# Reading an antibody interface with a BrnT family toxin

The target is a BrnT family toxin from Gammaproteobacteria, possibly a single domain of it: MNYEWDEKKRAANLEKHGLDFLSAIEVLESAELLVVRDNRKDYGEERLIAYGCLNNRVYVVVYVQRRPKVVRLISFRKANRREVMFYETALSRGT

The starting binder is an antibody Fv with a heavy and a light chain: VH: EVKLEESGGGLVQPGGSMKLSCAASGFTFSDESMDWVRQSPEKGLEWVAEINSKTRGYAIHYAESVKGRFTVSRDDSKSSVYLQMNSLRAEDTGIYYCSGPDEEYWGQGTLVTVSA VL: QVVLTQSPGIMSASPGEKVTITCSASSSVPLMYWFQQKPGTSPKLWIYSTSKLASGVPARFRGSGSGTSYSLTISRMEAEDAATYYCQQESFRPATFGGGTKLEIK

Structure prediction before any mutation:
């Protein structure tokens, strides 16, 4: 799987959240991943929201599947309290 | 024009070893991840291994069924990917494809038969 | 791992008939991929990211679905569409394929 991003977005994400997009790859390749479609607003591309756990902390990655083997990273941050509850609830029900 | 060509298949006894090769052309090989996928009548299509590009640090992943027995490698200077298969079993019998870029291009496959 | 179950395993359709092939996942996946394979050839990417047609795929093909239920539809069967179709997911490691649906022309 190849990963790409806009460098300005990577730098802004690192400044705002203290998280590098390189670490988002580790989340996306983790064993306990929850992925949903972002159906709120998209112009021309499907956005996906991934929730994954690293070091006992839940993270959120927004990305686009640009090509079959190419993922474009949009944002990477820590999950908020509501998102952690969503993630934990979804995993316990999906077994 | 993208081309992938597998070679090295044949008949081998259980416990034997075999090395497959895939020669690639028509794209910047060092920029692409490459996969091995196999096909058999019993198990259908089964992903075997992935070797990532130089920018991904050549990260490697294996299917659990082959981990510890198979080794994937690549030589960017020869635009080639390899699959070293050791401790072969009857269930490893199948047609082996190399795949990439973007799963859009598959080679013709090379047949591996593991039989006593 | 995610198990993909295709239905039906084998089917026939007359020219001009609408064809629907289904793919059921053992757990929710965000995207589905489809491959076409004709005898003596390798699989070809046919539909990617659920609904996007690969290059050269006729417009009569459509992909749809979400969650655990996905489908490939041919609006009007043509003789050249006779092949085996495989669904695939690669959102969750390991990537997995369905068992295939063999589509024959009547």
């Amino acid at each position: 799987m190849n990963y790409e991003w806009d460098e300005k977005k990577r730098a802004a994400n690192l400044e705002k959240h203290g998280l590098d997009f390189l670490s988002a790859i580790e989340v996306l390749e983790s064993a306990e991943l929850l992925v949903v479609r972002d159906n709120r607003k998209d112009y021309g591309e499907e956005r996906l929201i991934a929730y994954g756990c690293l070091n006992n902390r839940v993270y959120v990655v927004v990305y686009v599947q640009r090509r079959p083997k190419v993922v474009r990273l949009i944002s990477f941050r820590k999950a908020n309290r509501r998102e952690v509850m969503f993630y934990e609830t979804a995993l316990s029900r999906g077994t | 024009e993208v081309k992938l060509e597998e070679s090295g298949g044949g008949l081998v006894q259980p416990g034997g070893s075999m090395k497959l090769s895939c020669a690639a052309s028509g794209f910047t090989f060092s920029d692409e991840s490459m996969d091995w996928v196999r096909q058999s009548p019993e198990k259908g299509l089964e992903w075997v291994a992935e070797i990532n590009s130089k920018t991904r640090g050549y990260a490697i992943h294996y299917a659990e069924s082959v981990k510890g027995r198979f080794t994937v490698s690549r030589d960017d200077s020869k635009s080639s990917v390899y699959l070293q298969m050791n401790s072969l079993r009857a269930e490893d019998t199948g047609i082996y494809y190399c795949s990439g870029p973007d799963e859009e291009y598959w080679g013709q496959g090379t047949l591996v038969t593991v039989s006593a | 791992q995610v198990v993909l179950t295709q239905s039906p395993g084998i089917m026939s359709a007359s020219p001009g008939e609408k064809v629907t092939i289904t793919c059921s996942a053992s757990s929710s996946v965000p995207l589905m991929y489809w491959f076409q394979q004709k005898p003596g050839t390798s699989p070809k990417l046919w539909i990617y990211s659920t609904s996007k047609l690969a290059s050269g795929v006729p417009a009569r093909f459509r992909g749809s679905g979400s969650g655990t239920s996905y489908s490939l539809t041919i609006s009007r069967m043509e003789a050249e569409d006779a092949a085996t179709y495989y669904c695939q997911q690669e959102s969750f490691r390991p990537a997995t394929f369905g068992g295939g649906t063999k589509l024959e022309i009547k």

The site takes in the target's helical Ile25 and Glu29, strand residues Asn2, Tyr3, Val35, Arg37, Leu48, Tyr63, Gln65, Arg67 and Val70, and loop residues Met1, Leu33, Glu46, Pro68, Lys69, Gly94 and Thr95. Binder residues are labelled heavy or light and numbered sequentially along each chain.

Every structure and binding effect here is a model prediction, not an experimental finding. Each mutant is compared with the parent sequence, meaning the best design so far.

## 1. Light Pro30 to Ala

Would this CDR-L1 mutant bind less well than the parent sequence?

Result: Yes, it is predicted to bind less well. The proline packs against target Val35 and Leu48, while the alanine mutant cannot be placed reliably. The ring probably supplies both nonpolar surface and loop rigidity.

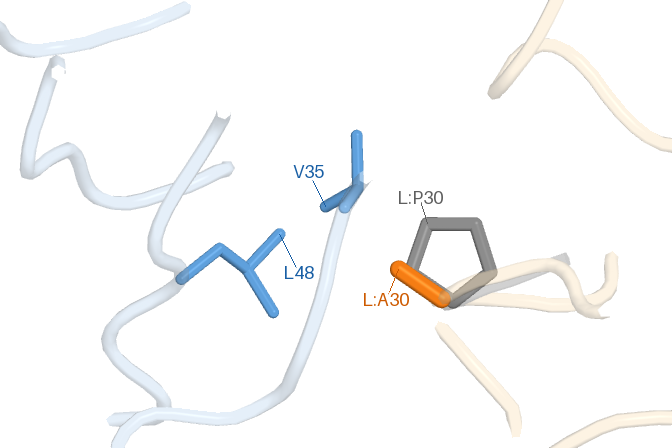
Light Pro30 to Ala, with the old side chain gray, the new one orange, and target Val35 and Leu48 blue. Throughout, dashed lines are the polar contacts of just the one model drawn; the text counts only contacts that most of the models share.

## 2. Light Phe92 to Asp

Does aspartate at this CDR-L3 position impair binding?

Result: Yes, predicted binding is impaired. Phenylalanine rests on target Leu33 and Val35, and no dependable pose emerges without it. A small, charged group is likely a poor partner for this greasy patch.

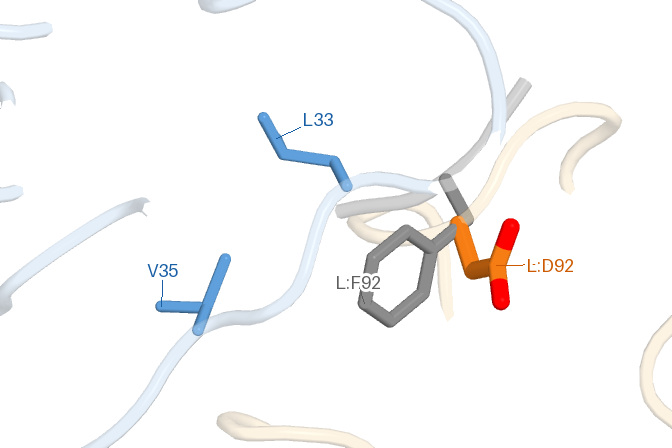
Light Phe92 to Asp, beside target Leu33 and Val35.

## 3. Heavy Asn52 to Leu

In the model, does this CDR-H2 change tighten or loosen the complex?

Result: It loosens the modelled complex. Asparagine hydrogen-bonds to the backbone of target Met1. Leucine is similar in size but its side chain cannot make that bond, which may be why the mutant's pose is uncertain.

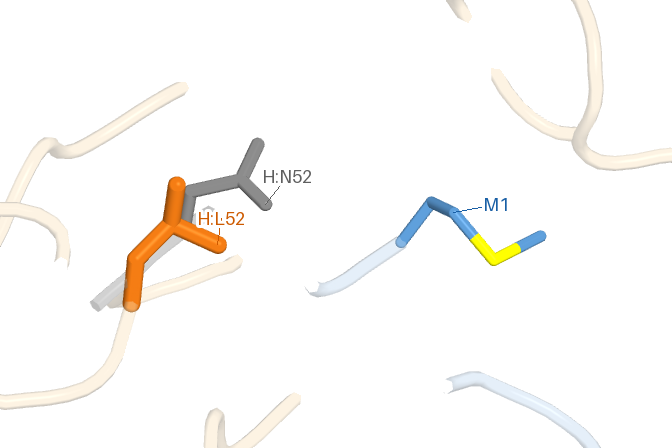
Heavy Asn52 to Leu, beside target Met1.

## 4. Light Ser49 to Arg

Would arginine here in CDR-L2 weaken the hold on the target?

Result: Yes, a weaker hold is expected. Serine only grazes target Glu46 and Gln65. Arginine could in principle pair with the glutamate, but the model finds no convincing arrangement, so the contacts leave the loss unexplained.

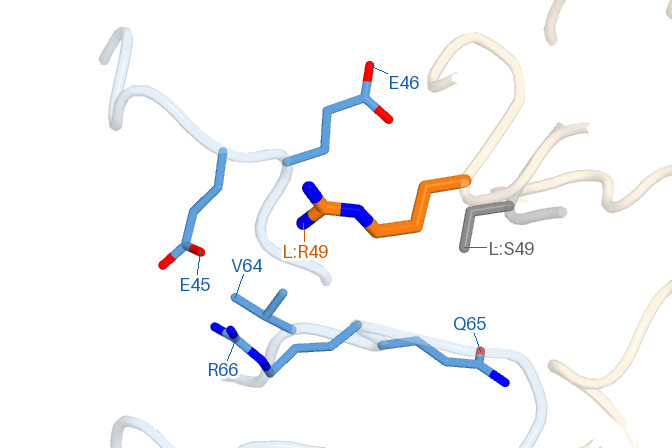
Light Ser49 to Arg, with target Glu45, Glu46, Val64, Gln65 and Arg66.

## 5. Heavy Asp35 to Gln

Does glutamine at this CDR-H1 position harm binding?

Result: Yes, computed binding suffers. Aspartate forms a salt bridge with target Lys69, whereas the mutant has no trustworthy pose. Glutamine is longer and neutral, so lost charge or poorer fit could be responsible.

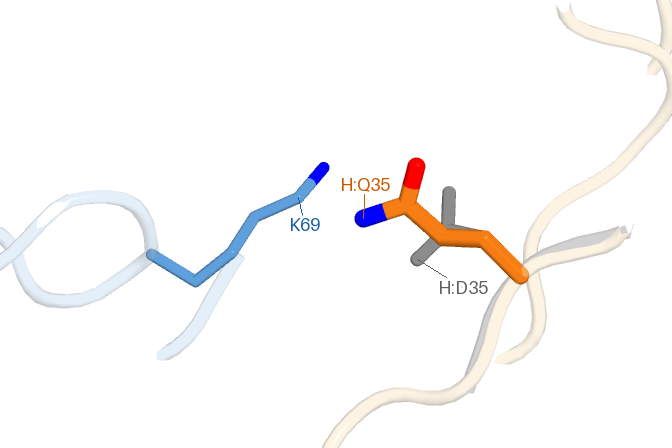
Heavy Asp35 to Gln near target Lys69, with the mutant laid onto the parent's pose.

## 6. Light Glu90 to Leu

Is the modelled complex tighter or looser with leucine at this CDR-L3 position?

Result: The model makes it tighter. Glutamate packs against target Lys69 and forms a salt bridge with it; leucine packs on target Pro68 instead. Nonpolar contact with the proline ring seems to be worth more than this charge pair, perhaps because the heavy chain also offers the lysine acidic partners. Light Leu90 is carried forward.

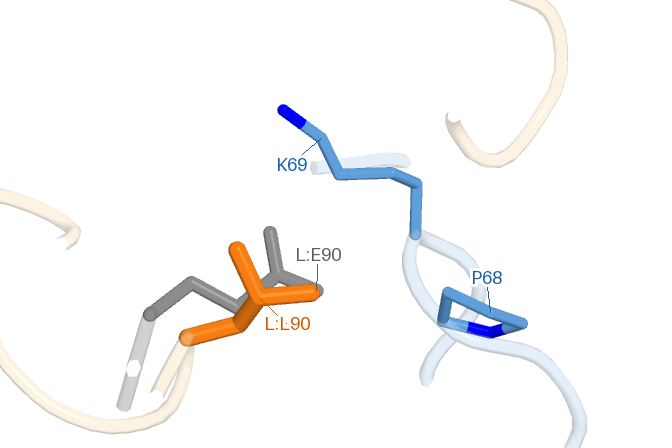
Light Glu90 to Leu, with target Pro68 and Lys69.

## 7. Heavy Asn52 to Leu

With light Leu90 in place, would this mutant bind less well than its parent?

Result: Yes, the prediction is weaker binding. Asparagine's hydrogen bond to the target Met1 backbone gives way to a glancing touch, and heavy Glu50 loses its own bond to that backbone. Heavy Glu32 gains a salt bridge with target Arg67, apparently too little to compensate. The target's N-terminus seems to need polar partners.

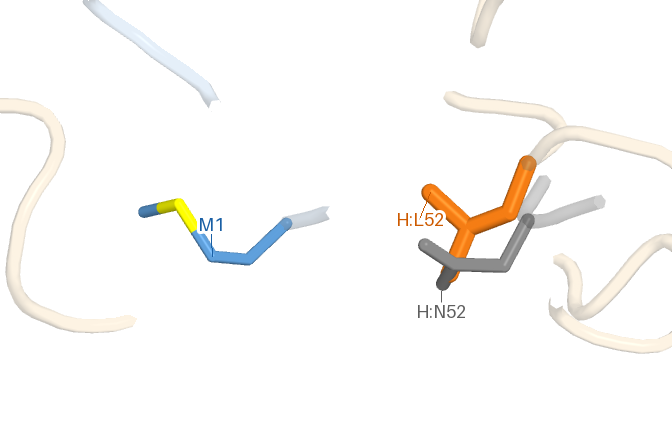
Heavy Asn52 to Leu in the Leu90 background, beside target Met1.

## 8. Heavy Glu103 to Tyr

Does tyrosine at this CDR-H3 position impair binding?

Result: No, it improves predicted binding. In this parent the glutamate scarcely reaches target Lys69, while tyrosine packs against it, plausibly using its ring to cover the lysine's hydrocarbon stem. The salt bridge from heavy Glu32 to target Arg67 appears here too. Heavy Tyr103 joins the parent sequence.

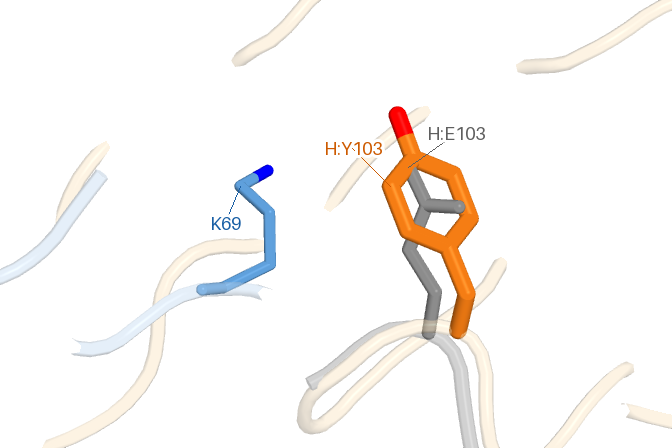
Heavy Glu103 to Tyr, beside target Lys69.

## 9. Heavy Asp102 to Leu

In the model, does leucine at this neighbouring CDR-H3 position tighten or loosen the complex?

Result: It loosens the computed complex greatly. Aspartate packs on target Arg67 and Pro68, forms a salt bridge with Arg67, and hydrogen-bonds to the Lys69 backbone. Leucine's side chain can offer only packing, and the mutant finds no secure pose. The polar interactions probably anchor this loop.

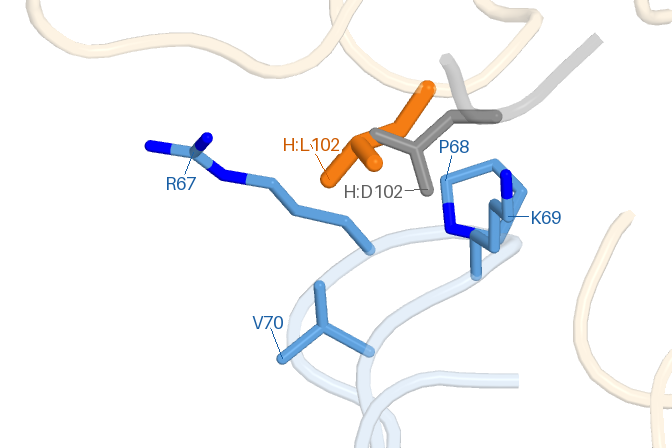
Heavy Asp102 to Leu, with target Arg67, Pro68, Lys69 and Val70.

## 10. Light Ser91 to Thr

Would this CDR-L3 mutant bind less well than the parent sequence?

Result: No, it is expected to bind better. Serine just brushes target Leu33; threonine packs on target Val35, presumably helped by its extra methyl group. The backbone of light Gly65, in the framework, also regains a hydrogen bond to target Arg37. Light Thr91 is kept.

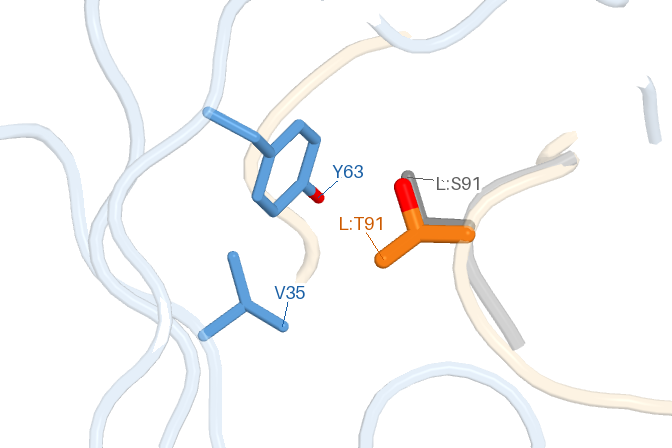
Light Ser91 to Thr, with target Val35 and Tyr63.

## 11. Heavy Tyr103 to Glu

Does returning to the original glutamate impair binding?

Result: Yes, modelled binding declines. Both residues pack on target Lys69 here, so the contacts alone do not explain the difference. Still, both directions of the swap favor tyrosine, suggesting that a broad ring suits this spot better than another acid.

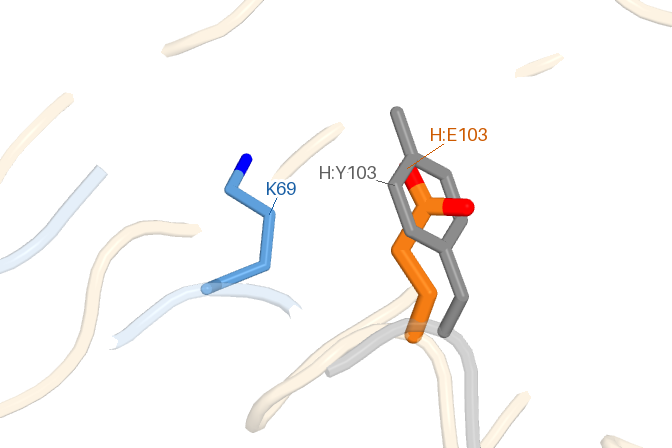
Heavy Tyr103 to Glu, beside target Lys69.

## 12. Light Phe92 to Trp

Does a larger aromatic ring tighten or loosen the modelled complex?

Result: The complex is predicted to be much looser. Tryptophan still packs on target Leu33 and Val35, but light Thr91 loses its contact with Val35, and the heavy Asp31 backbone loses a hydrogen bond to target Asn2. The extra bulk may shift the whole binder. Together with the aspartate mutant, this suggests that size matters as well as nonpolar character.

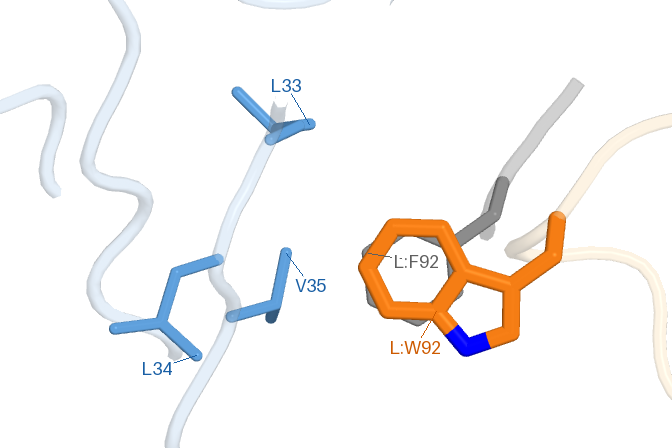
Light Phe92 to Trp, with target Leu33, Leu34 and Val35.

## 13. Heavy Asp102 to Tyr

Would tyrosine here bind the target less well than aspartate?

Result: Yes, far less well in the prediction. Aspartate engages target Arg67, Pro68 and the Lys69 backbone, while tyrosine leaves the pose unresolved. Like leucine, it is larger and uncharged, so the position appears to call for a compact acid.

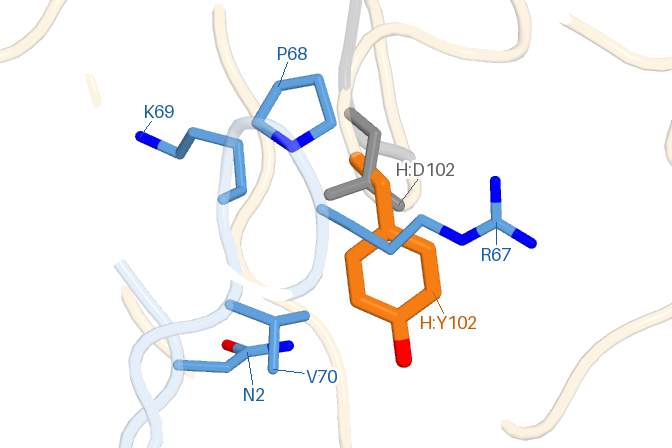
Heavy Asp102 to Tyr, with target Asn2, Arg67, Pro68, Lys69 and Val70.

## 14. Light Arg93 to Tyr

Does tyrosine at this CDR-L3 position harm binding?

Result: No, computed binding improves. Arginine forms a salt bridge with target Glu29; tyrosine packs on that residue and hydrogen-bonds to the target Met1 backbone. Elsewhere, heavy Ser33 now packs on target Lys69, heavy Asn52 packs on Met1, and the heavy Ser53 backbone bonds to target Asn2. By linking the helix and the N-terminus, tyrosine may seat the heavy chain more snugly. Light Tyr93 is carried forward.

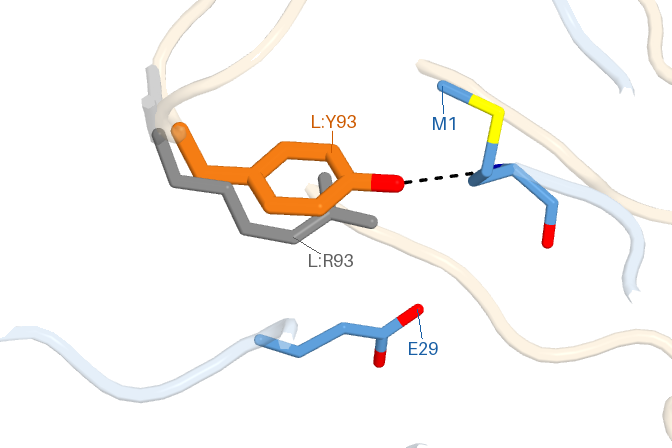
Light Arg93 to Tyr, with target Met1 and Glu29.

## 15. Heavy Glu50 to Trp

In the model, does this CDR-H2 change tighten or loosen the complex?

Result: It loosens the modelled complex sharply. Glutamate hydrogen-bonds to the target Met1 backbone and forms a salt bridge with target Lys69, whereas tryptophan merely packs on Met1. The heavy Gly100 backbone gains a bond to Lys69, but heavy Asp31 and Asn52 lose their bonds to target Asn2 and Met1, and heavy Ser33 loses its packing on Lys69. A bulky ring seems to disrupt this polar network.

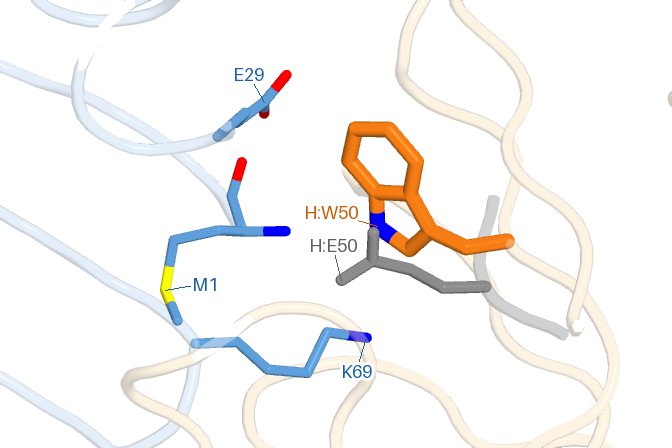
Heavy Glu50 to Trp, with target Met1, Glu29 and Lys69.

## What this target wants

The best design overall is the mutant from section 14: VH: EVKLEESGGGLVQPGGSMKLSCAASGFTFSDESMDWVRQSPEKGLEWVAEINSKTRGYAIHYAESVKGRFTVSRDDSKSSVYLQMNSLRAEDTGIYYCSGPDYEYWGQGTLVTVSA VL: QVVLTQSPGIMSASPGEKVTITCSASSSVPLMYWFQQKPGTSPKLWIYSTSKLASGVPARFRGSGSGTSYSLTISRMEAEDAATYYCQQLTFYPATFGGGTKLEIK

It combines light Glu90 to Leu, Ser91 to Thr and Arg93 to Tyr with heavy Glu103 to Tyr. It is predicted to bind far better than the starting design, and its interface is modelled with confidence.

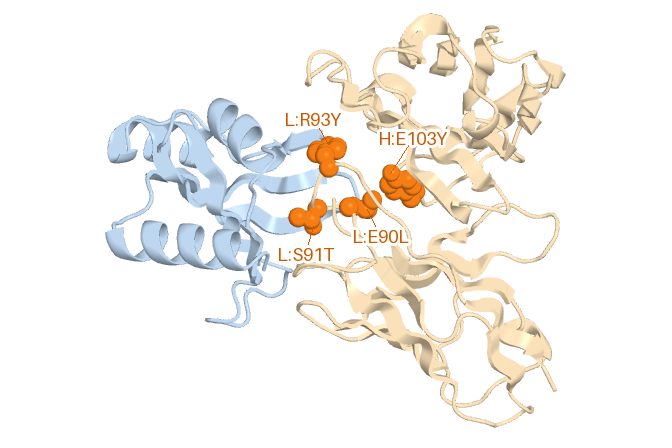
The whole final complex, with the target pale blue, the binder pale orange, and side chains that differ from the start as orange spheres.

The predictions favor a polar core on the heavy chain: Asp102 against target Arg67 and the Lys69 backbone, Asp35 and Glu50 pairing with Lys69, and Glu50 and Asn52 bonding to the Met1 backbone. Beside that core, they prefer an aromatic ring at heavy position 103, packing on Lys69.

On the light chain they favor well-fitted packing: Pro30, Thr91 and Phe92 over the patch formed by target Leu33, Val35 and Leu48, Leu90 on target Pro68, and Tyr93 between target Glu29 and Met1.

They argue against replacing the core's polar groups with bulky or uncharged ones, trimming light Pro30, placing an acid or a tryptophan at light position 92, and putting arginine at light position 49. Salt bridges need judging one at a time: the models prefer to keep those at heavy positions 35, 50 and 102, but trade those at light positions 90 and 93 for side chains that pack.